The binder covered a largely helical surface of 3-dehydroquinate dehydratase from a Myxococcales bacterium. Two target helices, far apart in sequence, presented a patch of leucine, valine and isoleucine side chains among glutamines and charged residues, with an arginine on an adjoining loop.

Target sequence: MKIAVLNGPNLNLLGQREPELYGTTTLVDIEQQMQTLAEALRVELTFGQYNGEGELVTALQAADRVDGVILNAAAYTHTSIALRDAVLAIRPPVWGVHLTDPSTREDFRRIDYLADVVFNQTVGRGPEGYLVALQSLIQTLRTEG

Starting minibinder, 72 residues: MTEEELREMAKRLIKERRLLSEEEIEELLNSGDMKEFIRIFAQVFYGLTDEEDKVFAARLFMQAVNAYRASQ

In silico complex, binder last:
């Protein structure tokens, strides 16, 4: 089983900026946690982080070959029809991740172009949300299969 | 946090949330080292269906991995 973990813009700064909002856990820390869990569950992971919308679109298209996708689209969740169309174009289920609950933040974050096209999502759980998403996607793929 | 403290917190919290049987909790306590604990706990985590239980288990898993890595 192969799952692609794709992270959108600015997530490479996680743990450095706005620690009151996002804490001190880095993206590298999250990847190591996910890798440890995936190894224990006999799942292969790939990781990618992209600041460019086009790069993330291309990464989603390339993930058509994997069994599942975990996507934290970051700001592009609220702006990108291009990502929405990419999610619709690929066959694997896409599990969305949001570190914070957008409904508790700025009004312009209420628009979500991905929520109705992703298979499921984990919202407002912080770094733990990646592990919850990974566990739930693996469970879905194996029990569905 | 010491390995022993982490194991006790995990046992107590798993029991309070009724995630495991008493036998399964004893298996975790007798796992020998943190690496073995992490492997066993990952299987427990995989079996969960309730989202709040998953969030809780994810937090414990992260704490166990962090403690193991800090000790290496």
């Amino acid at each position: 089983m192969k799952i692609a973990v794709l992270n959108g813009p600015n997530l490479n700064l996680l743990g450095q900026r706005e620690p009151e909002l996002y804490g001190t856990t880095t993206l590298v820390d999250i990847e190591q946690q996910m890798q440890t869990l995936a190894e224990a569950l006999r799942v292969e992971l790939t990781f990618g982080q992209y600041n460019g919308e086009g790069e993330l679109v291309t990464a989603l298209q390339a993930a058509d070959r994997v069994d599942g996708v975990i996507l934290n689209a970051a700001a592009y969740t609220h702006t990108s029809i291009a990502l929405r169309d990419a999610v619709l174009a690929i066959r694997p289920p896409v599990w969305g991740v949001h570190l914070t609950d957008p409904s508790t933040r700025e009004d312009f974050r209420r628009i979500d172009y991905l929520a109705d096209v992703v298979f499921n999502q984990t919202v407002g759980r912080g770094p733990e949300g990646y592990l919850v998403a990974l566990q739930s996607l693996i469970q879905t793929l194996r029990t569905e299969g | 946090m010491t390995e022993e403290e982490l194991r006790e917190m995990a046992k107590r919290l798993i029991k309070e949330r009724r995630l495991l049987s008493e036998e399964e909790i004893e298996e975790l306590l007798n796992s020998g080292d943190m690496k073995e604990f992490i492997r066993i706990f990952a299987q427990v985590f995989y079996g969960l269906t309730d989202e709040e239980d998953k969030v809780f288990a994810a937090r414990l898993f992260m704490q166990a991995v962090n403690a193991y890595r800090a000790s290496q």

All structures were modelled, and every gain, loss or preservation of binding was computed rather than measured.

From its third helix, the binder laid Phe45 against target Leu37, Leu131 and Gln135, and Tyr46 against target Leu41, Ile138 and Gln139. Its fourth helix ran from salt bridges with target Arg125, past Glu128 and Leu131, to hydrogen bonds with target Gln33 and Gln32. Each variant was made from the incumbent, the best design up to that point.

## A42L

The A42L variant was predicted to engage the target less strongly than the starting design, and was dropped. Binder Ala42, in helix 3, had only grazed target Leu37, Ala40 and Leu41, whereas leucine settled against Leu37 and Ala40. New contacts appeared elsewhere, including a salt bridge from binder Arg59 to target Glu128, but binder Gln43 lost its hydrogen bond to the target Ala40 backbone and binder Val65 left target Thr36. The added bulk may have shifted the binder's seating.

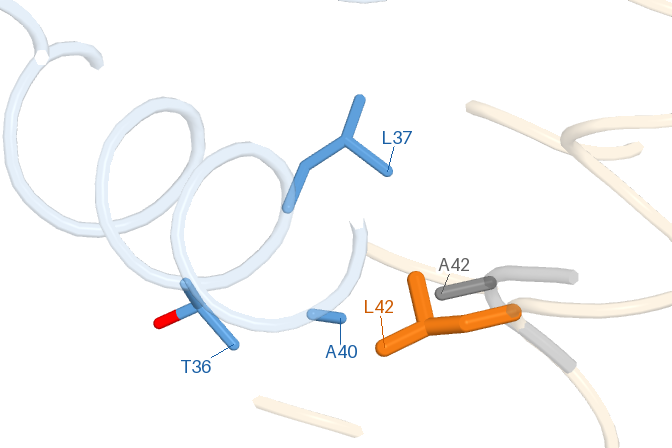
A42L, with the old side chain in gray, the new one in orange, and target Thr36, Leu37 and Ala40 in blue. Throughout, dashed lines are the polar contacts of just the one model drawn; the discussion ignores those that don't recur across predictions.

## R59K

With R59K applied, predicted binding was about maintained, and the incumbent stayed. Arg59, in binder helix 4, had leaned on target Glu128, which lysine scarcely reached. The positive charge was preserved, and arginine's closer contact apparently added little.

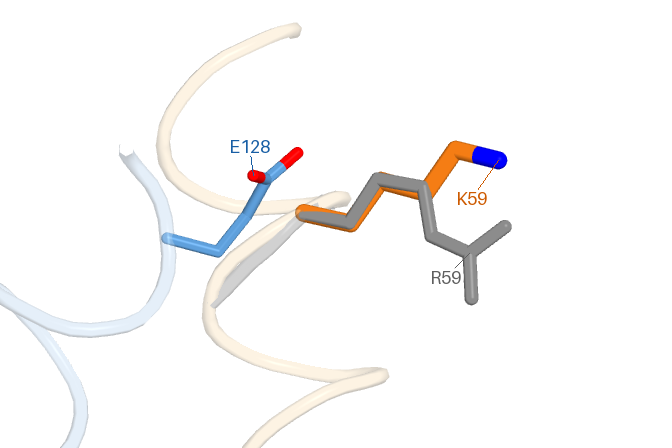
R59K beside target Glu128.

## F61Q

Grafting F61Q onto the incumbent greatly loosened its modelled grip, and the mutation was discarded. Phe61, in binder helix 4, had rested on target Thr36 and Leu37. Glutamine only brushed target Leu37, Leu131 and Gln135, and binder Phe45 lost its packing against those leucines. A flexible amide was probably a poor substitute for a flat ring covering nonpolar surface.

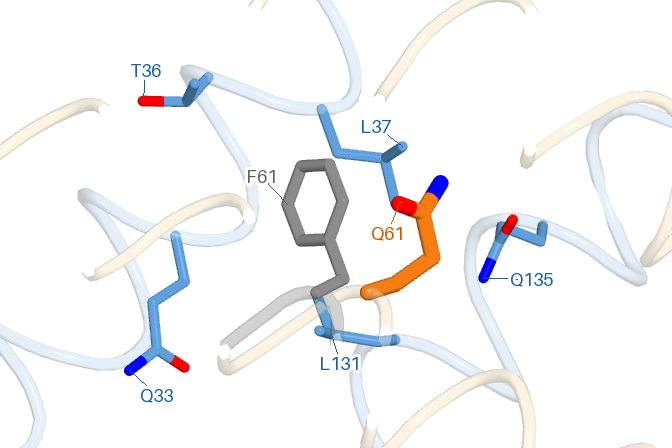
F61Q with target Gln33, Thr36, Leu37, Leu131 and Gln135.

## E51H/E52D/F61M

The sequence containing E51H/E52D/F61M was computed to bind far more loosely and was set aside. In binder helix 4, Glu51 and Glu52 had formed salt bridges with target Arg125, while Phe61 covered target Thr36 and Leu37. The variant could not be placed reliably on the target. Removing one acid, shortening the other and losing the ring could each have contributed.

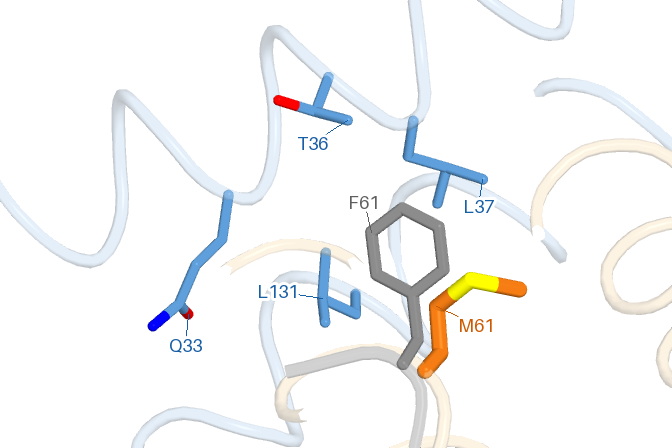
F61M, from this variant, with target Gln33, Thr36, Leu37 and Leu131.

## R69S

The R69S variant was predicted to engage the target about as strongly as the incumbent, which was retained. Arg69, near the end of binder helix 4, had lain along target Gln32 and hydrogen-bonded to it. Serine kept a hydrogen bond without the packing, suggesting that a small polar residue sufficed at this edge.

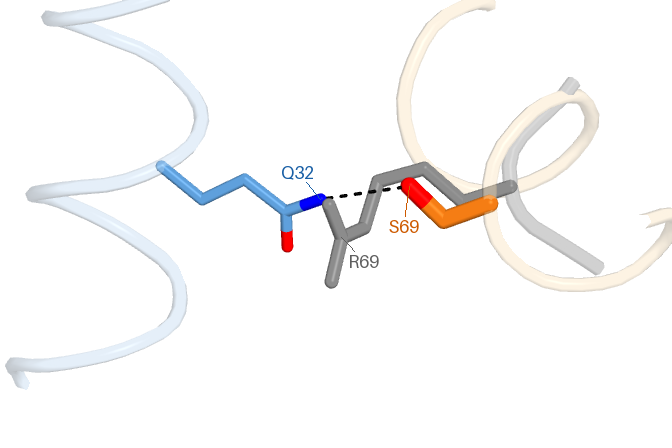
R69S beside target Gln32.

## F45I/A58E/F61W

With F45I/A58E/F61W applied, predicted binding was sharply reduced, and none of the mutations was kept. Binder Phe45 and Phe61 had shared target Leu37, while binder Ala58 sat against target Glu128 and Leu131. No dependable bound arrangement emerged. A new acid beside Glu128 could have been repulsive, but its effect could not be separated from reshaping the aromatic pair.

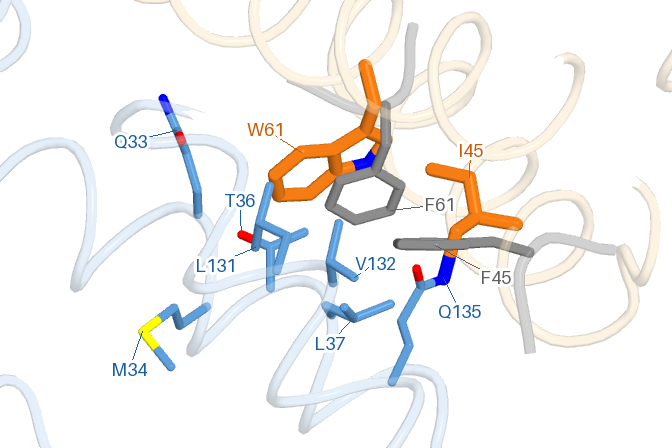
F45I and F61W among target residues including Thr36, Leu37, Leu131 and Gln135.

## A58I

Introducing A58I greatly weakened the modelled grip, so alanine stayed. At this helix 4 position, isoleucine still met target Leu131 but no longer Glu128. Binder Phe45 also came off target Leu131, binder Lys54 came off target Val132, and binder Gln43 lost its hydrogen bond to target Ala40. The branched side chain probably wedged apart surfaces that a methyl group had allowed to meet.

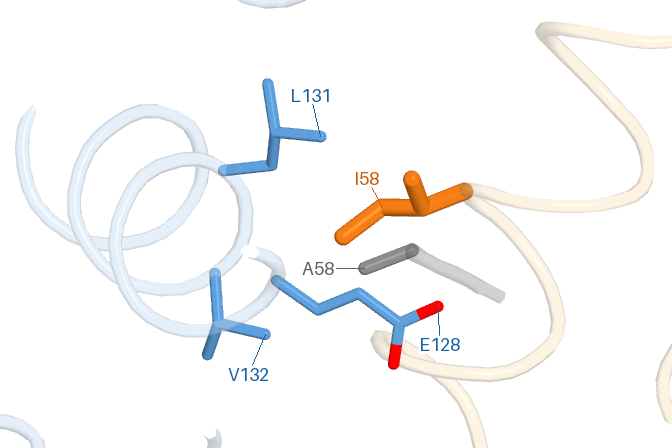
A58I with target Glu128, Leu131 and Val132.

## E22K/Y46R/R59Y

The sequence containing E22K/Y46R/R59Y was predicted to bind more tightly and became the incumbent. Binder position 22, in helix 2, made no persistent target contact before or after. Binder Arg46 kept tyrosine's contact with target Leu41 and its main-chain hydrogen bonds to Gln135 and Gln139, but gave up packing against Ile138 and Gln139 and brought a positive charge near target Arg142. Binder Tyr59 lay against target Glu128, as arginine had.

The hydrogen bond from binder Gln43 to target Ala40 also disappeared, as did the salt bridge from binder Glu51 to target Arg125. These contacts did not explain the gain, and no single mutation could be credited.

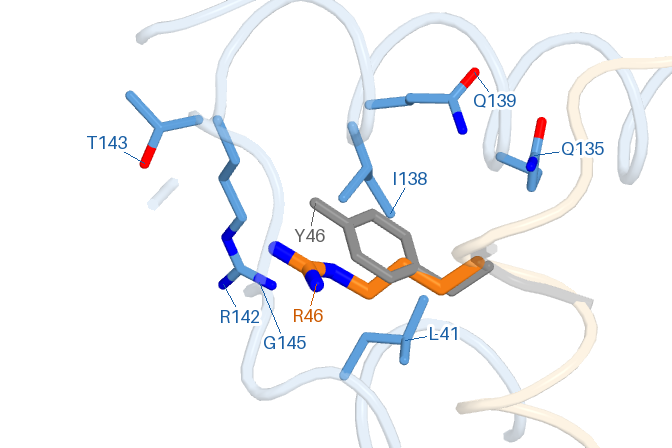
Y46R among target residues including Leu41, Gln135, Ile138, Gln139 and Arg142.

## Q43F alongside Arg46

The Q43F variant was computed to engage the target far less strongly than the new incumbent, and was dropped. Gln43, in binder helix 3, had only skimmed target Leu41. Phenylalanine made fuller contact there, while binder Val65 lost touch with target Thr36. Such modest changes did not account for so large a predicted loss.

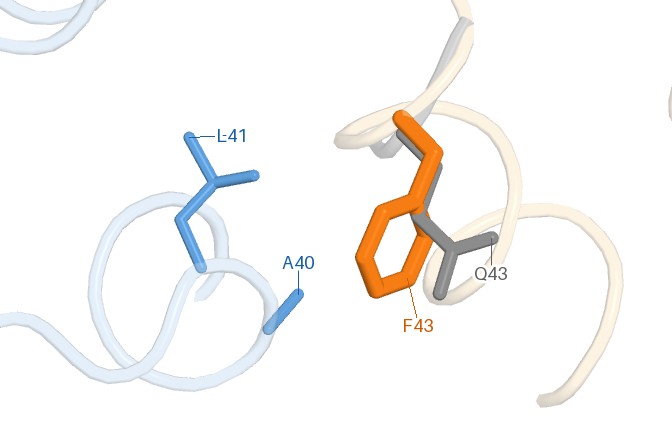
Q43F with target Ala40 and Leu41.

## F61W

With F61W applied alone, predicted binding fell steeply, and phenylalanine was retained. Tryptophan kept the contacts with target Thr36 and Leu37, reached Leu131 and hydrogen-bonded to Gln33, while binder Met62 lost its main-chain hydrogen bond to that glutamine. The larger double ring may have fitted poorly between the helices despite touching more of the target.

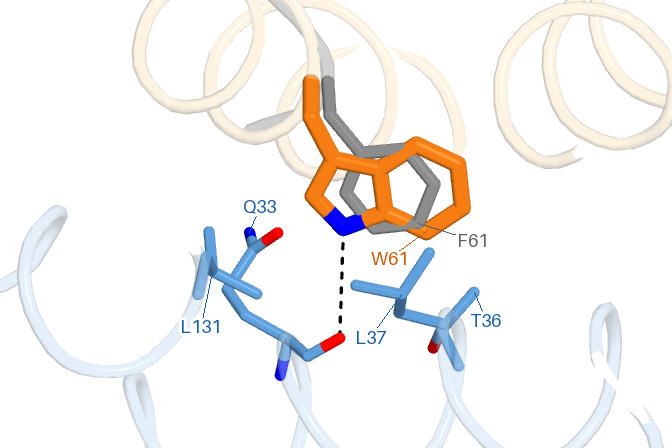
F61W with target Gln33, Thr36, Leu37 and Leu131.

## A58M

Grafting A58M onto the incumbent severely loosened its predicted grip, and the mutation was rejected. Binder Ala58 had nestled against target Glu128 and Leu131, but with methionine the complex was too uncertain to interpret. Since a flexible side chain failed as the branched isoleucine had, lack of room was the likeliest cause.

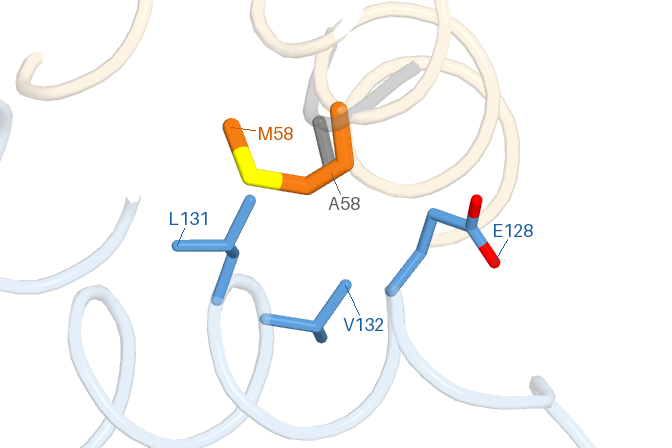
A58M with target Glu128, Leu131 and Val132.

## F61L

The sequence containing F61L was predicted to bind much more loosely, leaving the incumbent in place. There was no trustworthy model of what replaced the ring's contacts with target Thr36 and Leu37. Hydrophobicity alone seemed insufficient at binder position 61, perhaps because leucine lacks phenylalanine's reach and flat face.

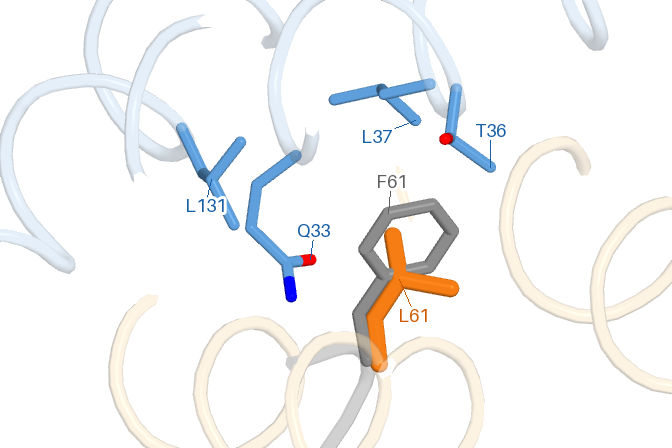
F61L laid onto the earlier design's pose, with target Gln33, Thr36, Leu37 and Leu131.

## R46Y

The R46Y variant was predicted to engage the target more strongly and became the incumbent, carrying E22K/R59Y forward. The restored binder Tyr46 kept the Leu41 contact and main-chain hydrogen bonds, regained target Ile138 and Gln139, and lay against target Arg142. Better nonpolar coverage and relief of charge repulsion plausibly both helped. The reversion implied that the earlier gain had come from E22K, R59Y or both, in spite of Y46R.

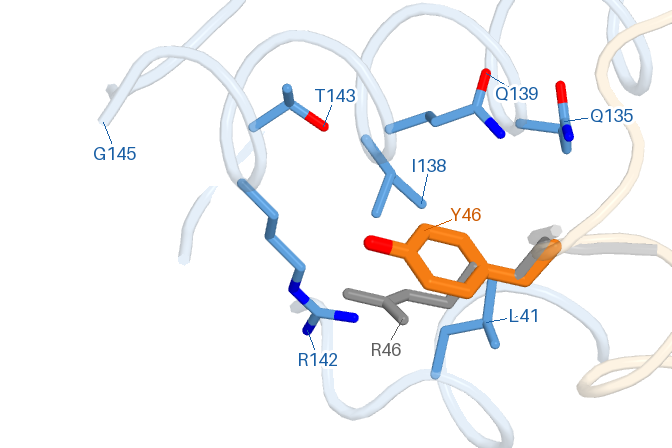
R46Y among target residues including Leu41, Gln135, Ile138, Gln139 and Arg142.

## E26K/L29I/Q43F

With E26K/L29I/Q43F applied, computed binding was essentially maintained, and the mutations were not adopted. Binder positions 26 and 29, in helix 2, had no lasting contact with the target in either form. Binder Phe43 again pressed against target Leu41, which glutamine had hardly met. Either the helix 2 mutations or the restored Tyr46 might have explained why the earlier penalty was absent.

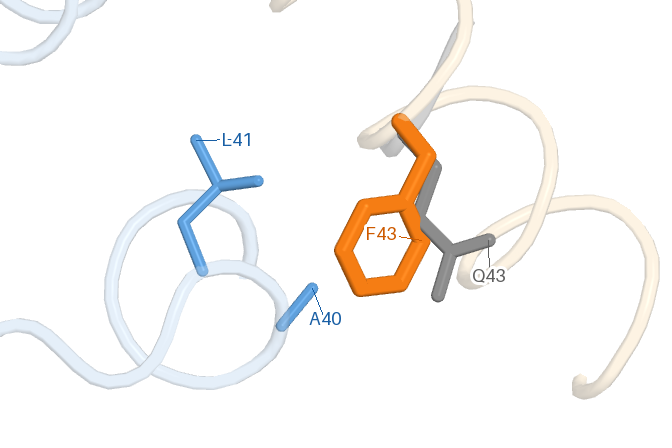
Q43F, from this variant, with target Ala40 and Leu41.

## A42G/Y46K/E52K

Adding A42G/Y46K/E52K greatly loosened the modelled grip, and the incumbent stood. Binder Ala42 had sat lightly by target Leu37, Ala40 and Leu41, binder Tyr46 had reached target Arg142, and binder Glu52 had paired with target Arg125. The variant had no credible placement. Lysines near those arginines could have been repelled, and glycine could have destabilized helix 3, but the effects were not separable.

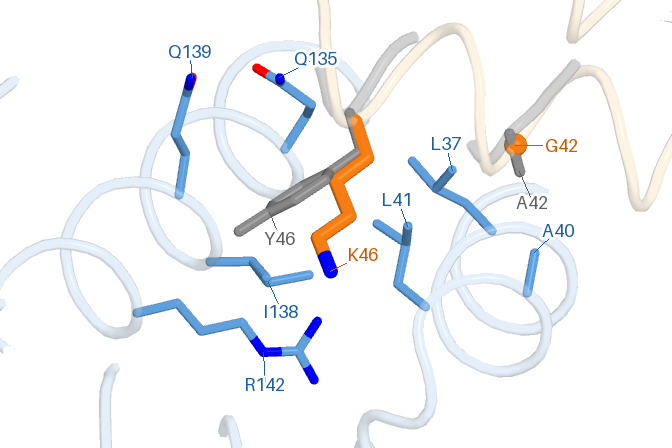
A42G and Y46K among target residues including Leu37, Ala40, Leu41, Ile138 and Arg142.

## F61Y

The sequence containing F61Y was predicted to bind about as tightly as the incumbent and did not replace it. Tyrosine stayed against target Leu37 and hydrogen-bonded to its backbone, but no longer covered Thr36, and binder Tyr46 slipped off target Arg142. Set beside glutamine, leucine and tryptophan, this suggested that the site suited a single six-membered aromatic ring.

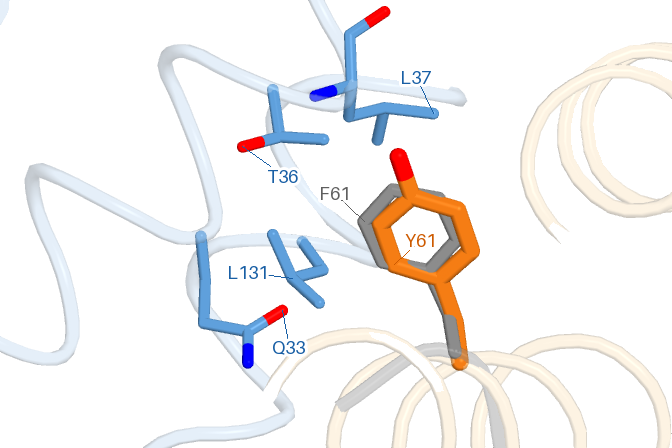
F61Y with target Gln33, Thr36, Leu37 and Leu131.

## Q43F alongside Tyr46

The Q43F variant was now computed to engage the target about as strongly as the incumbent, and glutamine stayed. Phenylalanine again closed onto target Leu41, while binder Tyr46 lost its contact with target Arg142. The helix 2 mutations were therefore unnecessary for tolerance. The backgrounds of the two single Q43F variants differed only at binder position 46, which also touched Leu41, so the effect of Phe43 apparently depended on this neighbor.

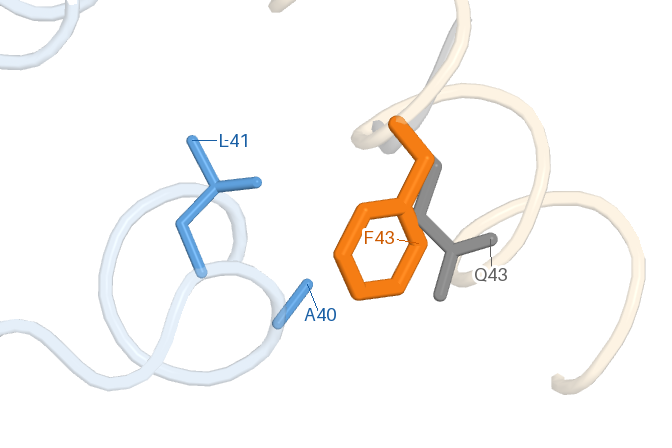
Q43F beside target Ala40 and Leu41.

## E51I

With E51I applied, predicted binding was little changed, and the incumbent was kept. Binder Glu51, early in helix 4, had already lost its salt bridge, and like the isoleucine replacing it made only glancing contact with target Arg125 and Val132. Its charge seemed dispensable in this background.

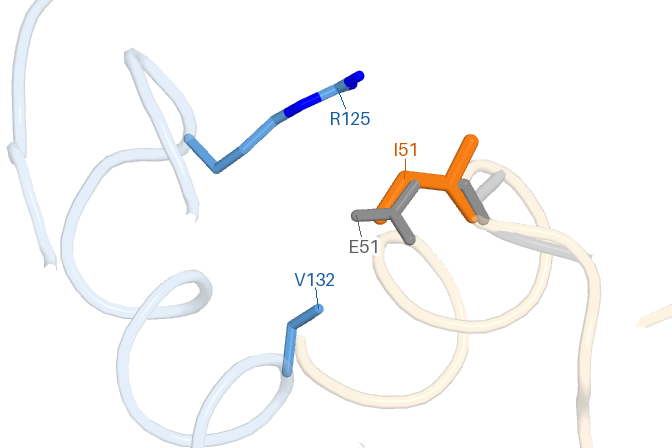
E51I with target Arg125 and Val132.

## Y46F

Grafting Y46F onto the incumbent left its modelled grip about the same, so tyrosine remained. Phenylalanine reproduced the packing against target Leu41, Ile138, Gln139 and Arg142 and the main-chain hydrogen bonds to Gln135 and Gln139. The ring appeared to do the side chain's work, with little help from the hydroxyl.

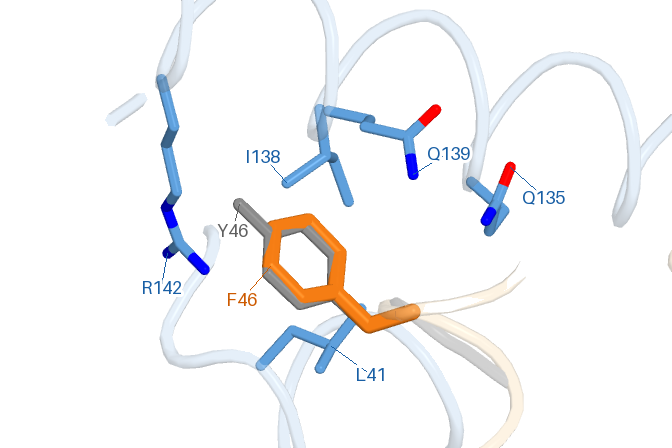
Y46F with target Leu41, Gln135, Ile138, Gln139 and Arg142.

## The resulting design

The best design differed from the start only by E22K/R59Y. It was predicted to bind far better, with a confidently modelled interface.

Final sequence: MTEEELREMAKRLIKERRLLSKEEIEELLNSGDMKEFIRIFAQVFYGLTDEEDKVFAAYLFMQAVNAYRASQ

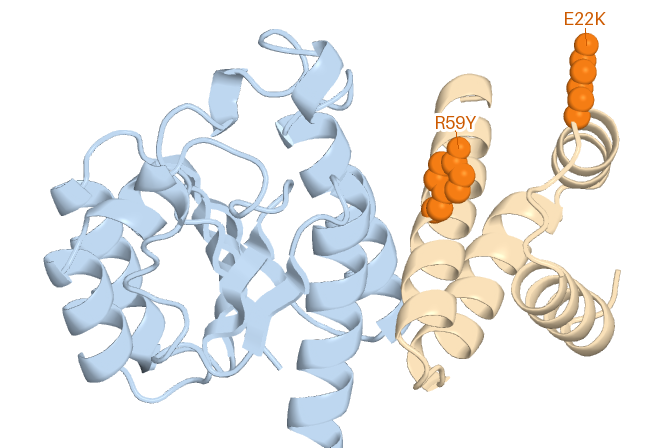
The final complex, with the target in pale blue, the binder in pale orange, and the E22K/R59Y side chains as orange spheres.

The predictions favored aromatic rings at binder positions 45, 46 and 61, over the target's Leu37, Leu41, Leu131 and Ile138. Phenylalanine or tyrosine served at 46 and 61, while the case for Phe45 rested mainly on its contacts, since it was never mutated alone. Position 58 favored a small residue, alanine. Lys22 and Tyr59 were favored as a pair, with their shares unresolved, although only Tyr59 steadily touched the target.

Around this core, the best model retained hydrogen bonds from the binder main chain at 45, 46 and 48 to target Gln135 or Gln139, from binder Lys54 to target Gln135 and Ser136, and from binder Asn66 to target Gln33. Binder Glu52 paired with target Arg125, and binder Met62 spanned both target helices. Isoleucine at binder position 51 and serine at 69 were tolerated.

The predictions argued against leucine at binder position 42, bulk at 58, a nonaromatic or oversized side chain at 61, and a positive charge at 46 beside target Arg142, especially with phenylalanine at 43.